The site on this target, a probable nicotinate-nucleotide adenylyltransferase from the PVC group, posed a problem of mixed charge. Aspartates and glutamates lay among arginines, small polar residues and a few hydrophobic side chains. Charged groups are costly to take out of water, so a binder covering such a surface generally has to offer them partners.

Target sequence: MDEQAPVSRVGLFGGSFDPVHNGHLIIAQDAVEKLELDQVIFIPASIPPHKTHLQQASAEHRLKMLTLAVKNDLRFSVSDIEIRRGGISYSVDTVNRLVDELPEAELFFIVGSDTLVDLHNWYRIDEIMSCCEIASFLRPGEDDFTAIEQKVGLAEPLRQRVLANTFESHMVDISSSEIRMRVAEGLGIRYLVPAEVEMYIFEHGLYQG

Starting design, a three-helix minibinder of 74 residues: MAGTTYAERQERIRERRERGATPAEAKEDAVELRADRLLDLVRVRLGRSDGGELSDEEAEVVARDLRRILRAAQ

Here is the predicted structure of the unmutated complex.
């Protein structure tokens, strides 16, 4: 146990987590291993910028499900910083706040391949990347580095930095939208989410069509 | 000096960690990375304007000064 590391290495894993699922946890673990992270902080969005949907669980439900999902793993924690701030969640605000709270830490913003090709649209992406590295994890199912590389629209030298920090992840095709659809259709979600998240979803009637 | 790219610096720092970097080495590596990130911000913003580009030599001078400032702020 290395509690005395001189420079803490912290992953920031943002998303809607609607709900959190085992694909998210696998990516977080891959990030810990590939980047030698001491911790990953899951950061649920207050209002996801790309989603408006009848089946969206409240921010408080998404926060609770995340907490249940990670409670037994000392490498993982959850921050409600975006939920408490409210409104549209801009990552630059979150990163700036965490830099202030963790000034000794090296910060790594964890994204998937679908986010990687959208980074150039992020509000003040150049400021975000002045405060942390962005580490991307390629999802399974036909993504390859060459195809993704062509779609990354960041200006140099930011483009080269994120591409150099891109890793393969496990071949796991689990999505929150599929989980929501399965619940609405009365299909099972066991093994797609942690058991306590499964129980929470059914106990609170989430995602019912 | 030329050829010190982000990827090369990351690999050098990774190799040092694998060998068991000292706390002082780890702090200096963090300073270098932070200076590089600040320089990247400058380059992107210059690229948006008509202000031109930094040569490799100018960039190294800026990076060196940023590292000095960051060390002093520790």
């Amino acid at each position: 146990m290395d509690e005395q590391a001189p420079v803490s290495r912290v992953g920031l894993f943002g998303g809607s987590f609607d709900p959190v699922h085992n694909g998210h946890l696998i990516i977080a673990q891959d990030a810990v291993e590939k980047l030698e992270l001491d911790q990953v902080i899951f950061i649920p969005a207050s209002i996801p910028p790309h989603k408006t949907h009848l089946q969206q669980a409240s921010a408080e439900h998404r926060l609770k499900m995340l907490t249940l999902a990670v409670k037994n793993d000392l490498r993982f924690s959850v921050s409600d910083i975006e939920i408490r701030r409210g409104g549209i969640s801009y990552s630059v605000d979150t990163v700036n706040r965490l830099v202030d709270e963790l000034p000794e830490a090296e910060l790594f913003f964890i994204v998937g391949s679908d986010t990687l090709v959208d980074l150039h649209n992020w509000y003040r992406i150049d400021e975000i990347m002045s405060c942390c590295e962005i580490a991307s994890f390629l999802r399974p199912g036909e993504d390859d580095f060459t195809a993704i590389e062509q779609k990354v629209g960041l200006a140099e030298p930011l483009r080269q930095r994120v591409l150099a920090n891109t890793f393969e992840s496990h071949m796991v095709d689990i999505s929150s939208s599929e989980i929501r659809m399965r619940v609405a259709e009365g299909l099972g979600i066991r093994y797609l989410v942690p058991a306590e998240v499964e129980m929470y979803i059914f106990e609170h009637g989430l995602y019912q069509g | 000096m030329a050829g010190t790219t982000y990827a090369e610096r990351q690999e050098r720092i990774r190799e040092r960690r694998e060998r068991g970097a000292t706390p002082a080495e780890a702090k200096e590596d963090a300073v270098e990375l932070r200076a590089d990130r600040l320089l990247d911000l400058v380059r992107v913003r210059l690229g948006r304007s008509d202000g031109g580009e930094l040569s490799d030599e100018e960039a190294e001078v800026v990076a060196r000064d940023l590292r000095r400032i960051l060390r002093a702020a520790q």

All structures and outcomes here were predicted by computation, and none was tested by experiment.

## Design 1: positions 3, 10 and 37

If the binder carried Gly3 to Ser, Gln10 to Arg and Arg37 to Gln, its binding was expected to be far poorer than that of the starting design, the current lead. Arg37, on helix 2, had formed salt bridges with the target's Glu106 and Glu133 and rested against its Ser130 and Cys132. Gln10, on helix 1, had only grazed Glu133, and Gly3, in a loop, had no lasting partner. The variant could not be placed reliably on the target. Losing the charge at position 37 was a plausible cause, but the three changes were not separated.

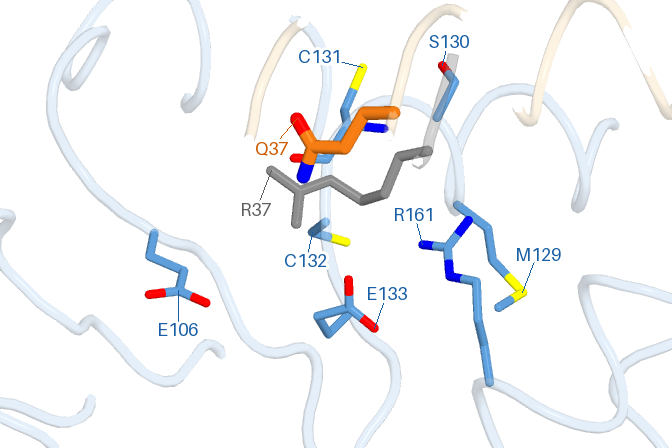
Arg37 to Gln near the target's Glu106, Ser130 and Glu133, with the old side chain in gray, the new one in orange and target residues in blue. These views use one predicted model apiece and draw its polar contacts as dashes; the discussion ignores those that don't recur across predictions.

## Design 2: position 23

The predicted effect of Pro23 to Asp on binding was strongly negative. Pro23, on helix 2, had made no consistent contact with the target, and the variant's docking was uncertain, so the contacts did not explain the loss. Proline restricts the backbone and may have helped to shape the binder.

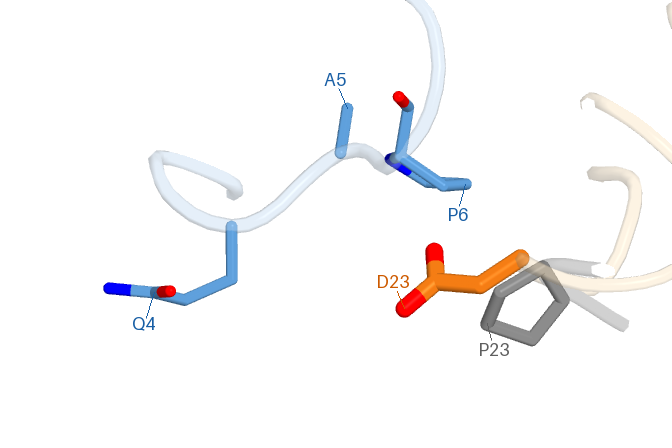
Pro23 to Asp, overlaid on the earlier design's pose, near the target's Gln4, Ala5 and Pro6.

## Design 3: position 37

Arg37 to Thr on the binder sent predicted binding far below that of the current lead. No dependable complex emerged, and this time the change stood alone. Short, neutral threonine presumably could not replace the salt bridges to the target's Glu106 and Glu133, and its branched side chain is also a poor fit for helices.

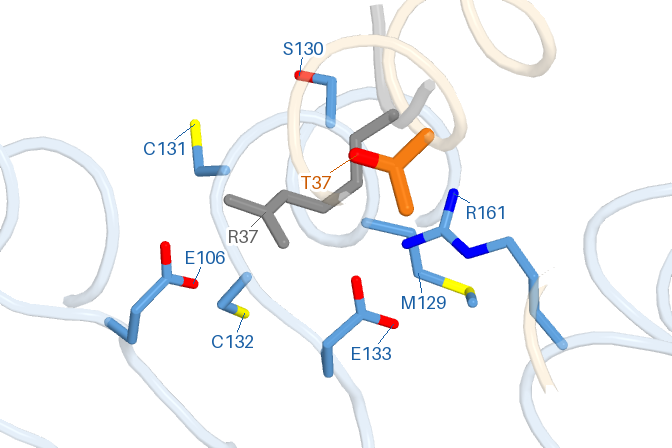
Arg37 to Thr, overlaid on the earlier design's pose, with the target's Glu106, Cys132 and Glu133.

## Design 4: positions 37, 38 and 48

In models of the complex, the variant with Arg37 to Leu, Leu38 to Tyr and Arg48 to Tyr bound far less favorably than the current lead. All three changes lay on helix 2. They removed the charges that had paired with the target's Glu106, Glu133 and Asp126, and put a bulky ring where Leu38 had lightly touched the target's Ser130. The variant had no well-defined placement, and any of the changes could have contributed.

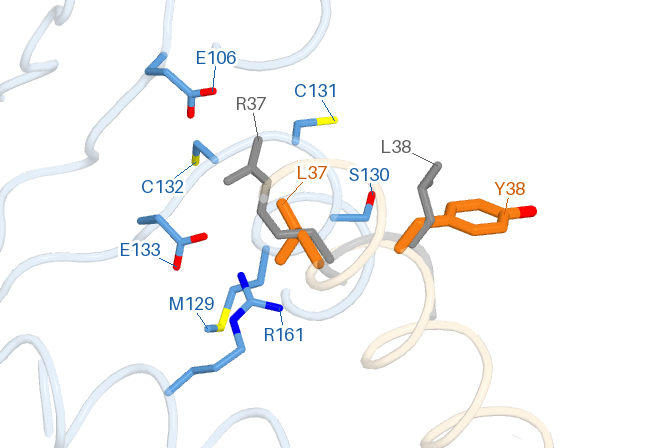
Arg37 to Leu and Leu38 to Tyr, overlaid on the earlier design's pose, near the target's Glu106, Ser130 and Glu133.

## Design 5: position 48

Computed binding after Arg48 to Asn was worse than that of the current lead. Arg48 had formed a salt bridge with the target's Asp126, which the shorter, uncharged asparagine could not supply. That probably accounted for the decline, although the variant's position on the target was too uncertain to show new contacts.

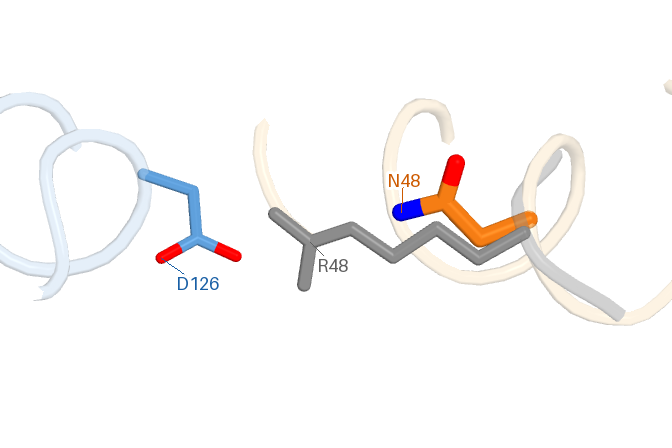
Arg48 to Asn beside the target's Asp126.

## Design 6: position 40

If Asp40 was changed to Lys, binding was predicted to be much poorer. Asp40, on helix 2, had lain against the target's Pro157 and formed a salt bridge with its Arg161. The variant found no convincing fit, likely because reversing the charge turned that attraction into repulsion. The starting design remained the current lead.

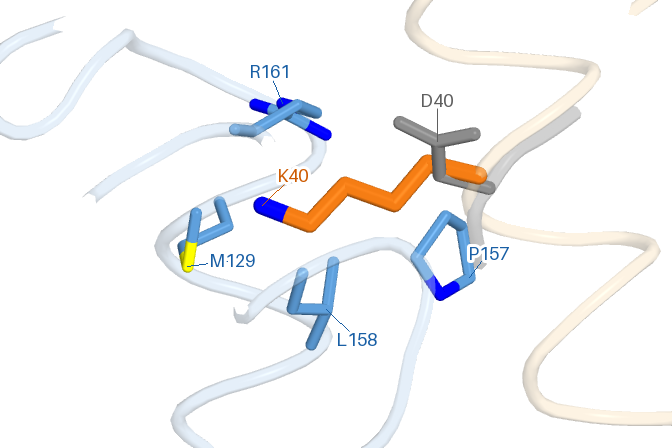
Asp40 to Lys, overlaid on the earlier design's pose, with the target's Pro157, Leu158 and Arg161.

## Design 7: position 43

The modelled effect of Arg43 to Glu on binding was strongly positive, and this design became the current lead. Old and new side chains both leaned on the target's Pro157 from helix 2, so the contacts that changed were elsewhere. On the binder's helix 3, Glu57 gained a salt bridge to the target's Arg124, and Val61 settled against its Glu127. The binder's Arg45 added close contact with the target's Asp126, while Arg37 stopped pressing on the target's Arg161. An acid may have suited the neighborhood of Arg161 better, letting the binder seat itself differently.

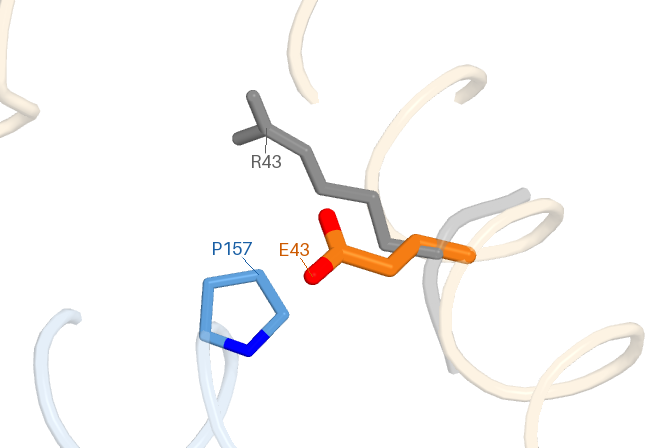
Arg43 to Glu beside the target's Pro157.

## Design 8: position 45

Arg45 to Tyr on the binder took predicted binding sharply down from the current lead. Arg45, on helix 2, had lain against the target's Asp126 and formed a salt bridge with it. The variant could not be docked with confidence, which suggested that the binder, as it then stood, relied on this charge pair.

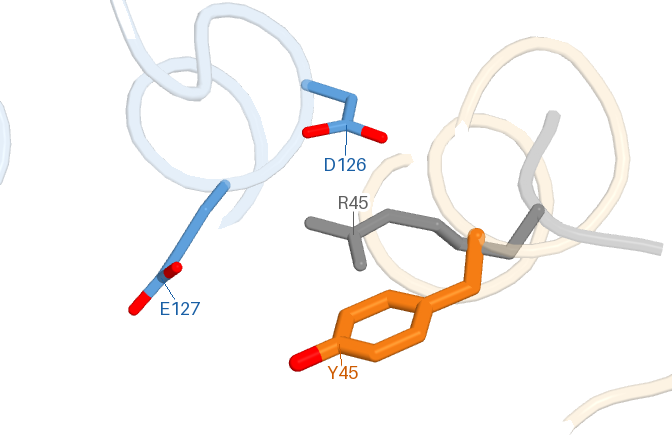
Arg45 to Tyr, overlaid on the earlier design's pose, near the target's Asp126 and Glu127.

## Design 9: position 36

In the computed complex, the Asp36 to Gln variant bound more favorably than the current lead and replaced it, carrying Glu43 forward. Neither side chain at this helix 2 position held a contact with the target, so the contacts left the gain unexplained. Shedding a negative charge may have eased longer-range repulsion from the target's acids.

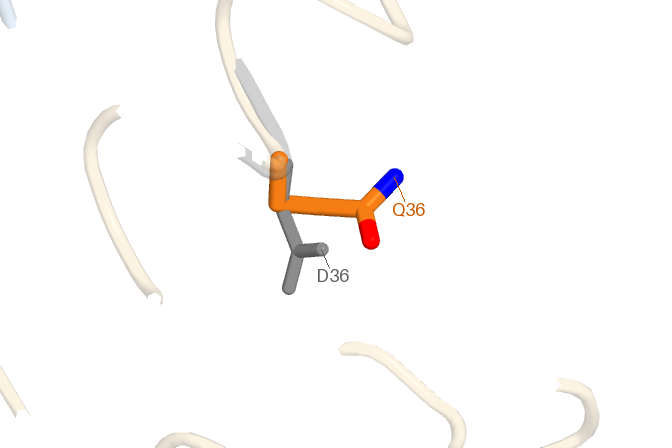
Asp36 to Gln on the binder, with no target residue near enough to be drawn.

## Design 10: position 7

Predicted binding after Ala7 to Glu was on par with that of the current lead. Alanine, on helix 1, had no regular partner, and the longer glutamate just brushed the target's Ala164. The binder's Glu43 meanwhile lost contact with the target's Pro157. The new acid formed no salt bridge, and the current lead stayed as it was.

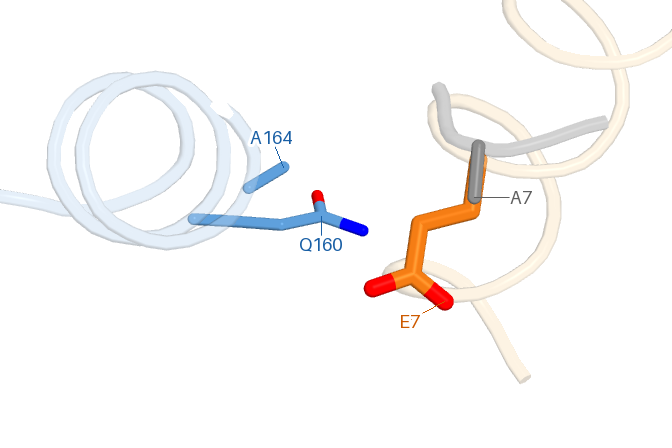
Ala7 to Glu near the target's Gln160 and Ala164.

## Design 11: position 14

If Arg14 was changed to Asn, binding was expected to be comparable, and the change was not kept. Arg14, on helix 1, had made only glancing contact with the target's Glu36, so there was apparently little to lose. Asparagine had no steady partner, while the binder's Tyr6 gained a backbone hydrogen bond to the target's Gln160.

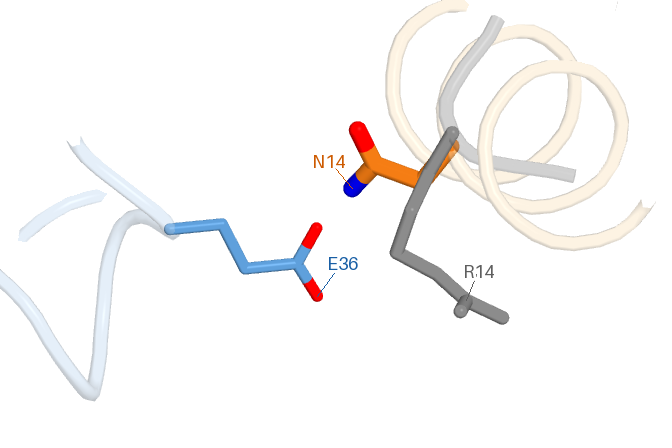
Arg14 to Asn near the target's Glu36.

## Design 12: positions 7, 33 and 37

The combined effect of Ala7 to Glu, Leu33 to Arg and Arg37 to Lys on predicted binding was negative. Lys37 still met the target's Ser130 and Cys132 and kept the salt bridge to Glu133, but lost the one to Glu106. The binder's new Arg33 paired with Glu106 instead, where leucine had hardly reached, and Glu7 made no lasting contact. Dividing the job between residues seemed a poor substitute for the broad guanidinium group of Arg37, though no single change could be blamed.

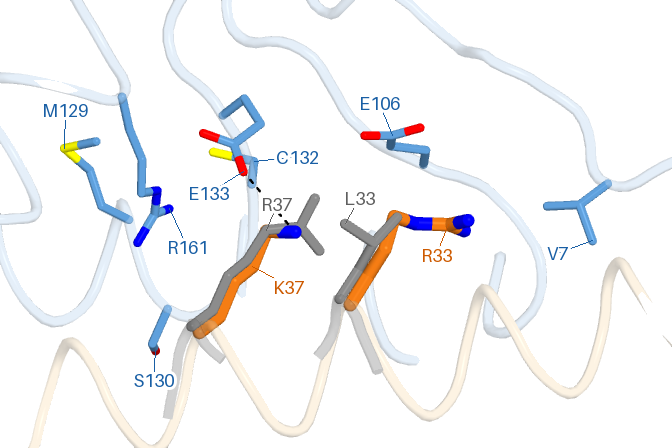
Arg37 to Lys and Leu33 to Arg, with the target's Glu106, Ser130 and Glu133.

## Design 13: positions 14, 17 and 34

Arg14 to Asn, Arg17 to Gln and Arg34 to Val on the binder left computed binding far below that of the current lead, with no reliable placement. Arg17, on helix 1, had formed a salt bridge with the target's Glu36 and lain along its Arg9. Arg34, on helix 2, had donated hydrogen bonds to the target's backbone at Pro103 and Ala105, which a valine side chain cannot do. Since Arg14 to Asn alone had been neutral, one or both of the other changes were the likelier cause.

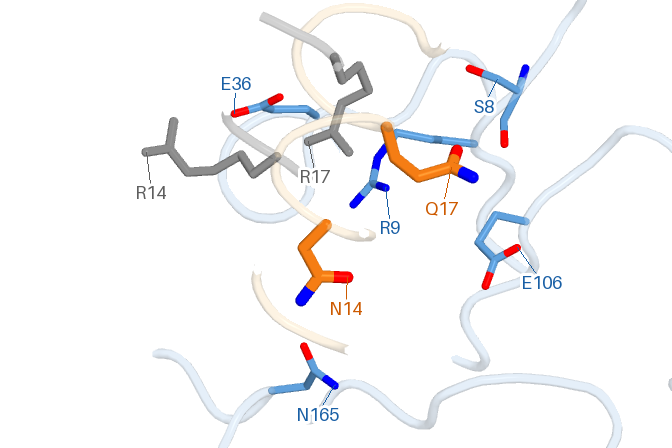
Arg17 to Gln and Arg14 to Asn, overlaid on the earlier design's pose, near the target's Arg9 and Glu36.

## Design 14: position 71

In models of the complex, the Arg71 to Ala variant bound about as favorably as the current lead, which was retained. Arg71, on helix 3, had only skimmed the target's Asp100, and alanine gave up that contact. Being near an acid had apparently not made this arginine important.

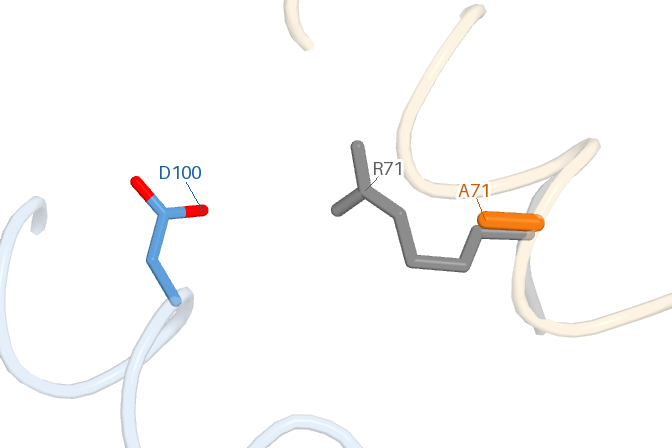
Arg71 to Ala near the target's Asp100.

## Design 15: positions 7, 45 and 72

Predicted binding after Ala7 to Glu, Arg45 to Tyr and Ala72 to Leu was better than that of the current lead, and all three changes were carried forward. Neither alanine had engaged the target, but Glu7 now rested on the target's Ala164, and Leu72, on helix 3, on its Glu104. Tyr45 lay against the target's Asp126 without the former salt bridge.

Tyr45 alone had been very damaging in design 8, and Glu7 alone had been neutral. Added packing from Leu72, or the Gln36 acquired in between, may have made the salt bridge dispensable, but neither explanation was tested separately.

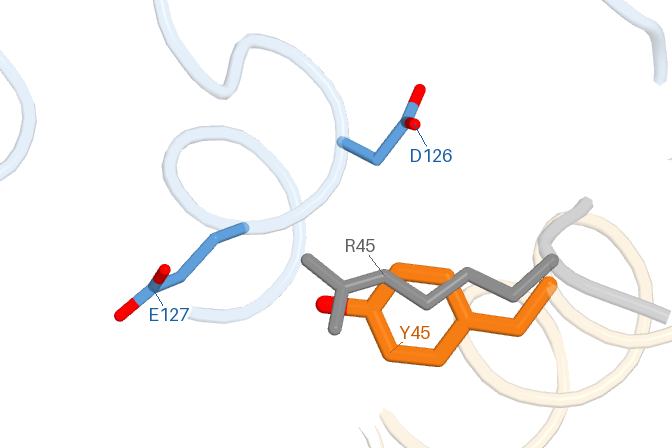
Arg45 to Tyr beside the target's Asp126 and Glu127.

## Design 16: position 33

If Leu33 was changed to Asn, binding was predicted to be comparable, and the current lead stood. Both side chains only grazed the target's Glu106, which suggested a peripheral position. The binder's Arg37 shifted its packing from the target's Cys132 and Glu133 to Arg161 but kept its salt bridges.

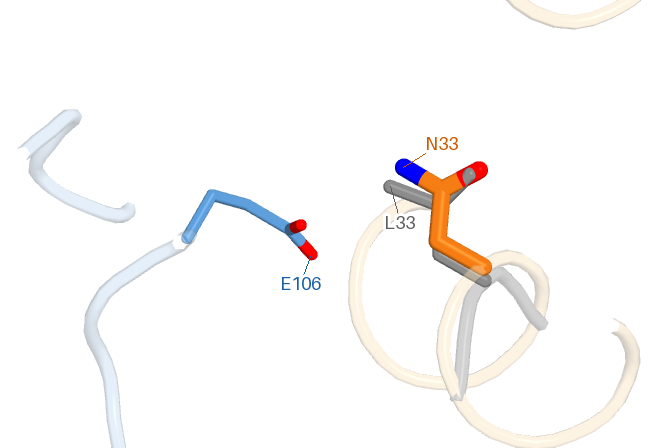
Leu33 to Asn near the target's Glu106.

## Design 17: position 37

The computed effect of Arg37 to Ile on binding was strongly negative. Isoleucine touched the target's Ser130 and Arg161 but had no charge for Glu106 and Glu133, the probable reason for the loss. A new hydrogen bond from the binder's Gln10 to Glu106 did not compensate, nor did a salt bridge from its Arg17 to the target's Asp38.

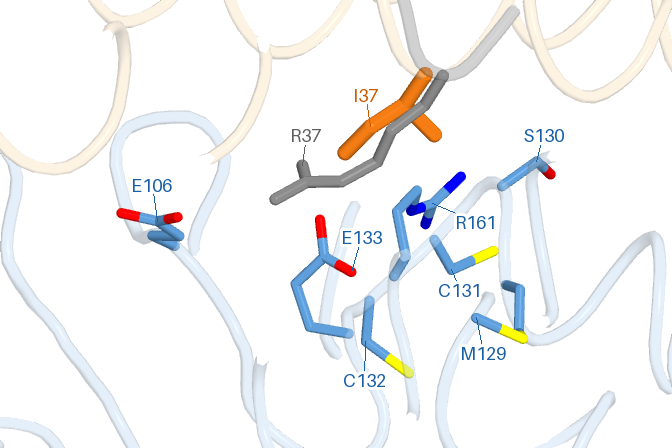
Arg37 to Ile among the target's Glu106, Ser130, Glu133 and Arg161.

## Design 18: positions 37, 48 and 65

Arg37 to Leu, Arg48 to Asn and Asp65 to Gln on the binder brought predicted binding down from the current lead. Leu37 still sat against the target's Ser130 and Cys132 but formed no salt bridges, and Asn48 scarcely reached its Asp126. Gln65, on helix 3, kept the hydrogen bond to Ser130 and added packing there. Elsewhere, the binder's Ala30 met the target's Val7, while its Glu7 and Arg64 lost contacts with the target's Ala164 and Asn96, respectively. Earlier single changes pointed to the two missing arginines as the likely cause.

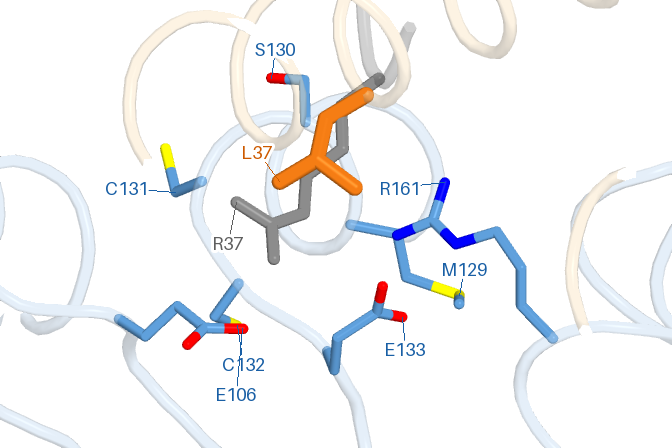
Arg37 to Leu among the target's Glu106, Ser130, Cys132 and Glu133.

## The final design and what the target favored

Design 15 was the best overall, with predicted binding far better than at the start and a confidently modelled interface. It carried Ala7 to Glu, Asp36 to Gln, Arg43 to Glu, Arg45 to Tyr and Ala72 to Leu.

Final sequence: MAGTTYEERQERIRERRERGATPAEAKEDAVELRAQRLLDLVEVYLGRSDGGELSDEEAEVVARDLRRILRLAQ

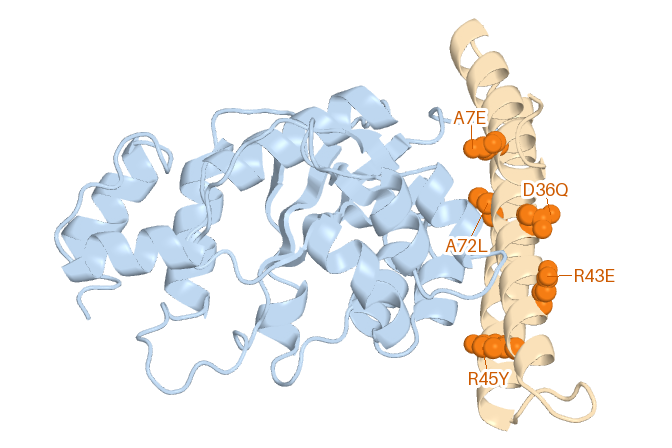
The whole final complex, with the target in pale blue, the binder in pale orange and the side chains that differ from the start as orange spheres.

The predictions favored charges matched locally along the binder's helix 2. Position 37 called for arginine, spanning the target's Glu106 and Glu133, and every design that replaced it fared worse. Arginine was also preferred at 48, opposite the target's Asp126, as were acids at 40 and 43, near its Pro157 and Arg161, and neutral glutamine at 36. The binder's Leu41 and Val44 supplied hydrophobic packing but were never varied.

Around this core, the models placed the binder's Tyr6 against the target's Glu133 and Asn165, Arg17 against its Glu36, and Arg34 against its backbone. On helix 3, Glu57, Arg64 and Arg68 paired with the target's Arg124, Glu127 and Asp100, respectively. None of these binder residues was changed on its own. Positions 7, 14, 33 and 71 tolerated the single changes tried, whereas tyrosine at 45 was favored only alongside Glu7, Gln36 and Leu72. The predictions argued against a neutral side chain at 37 or 48, a positive charge at 40 or 43, and removing Arg17 and Arg34 together.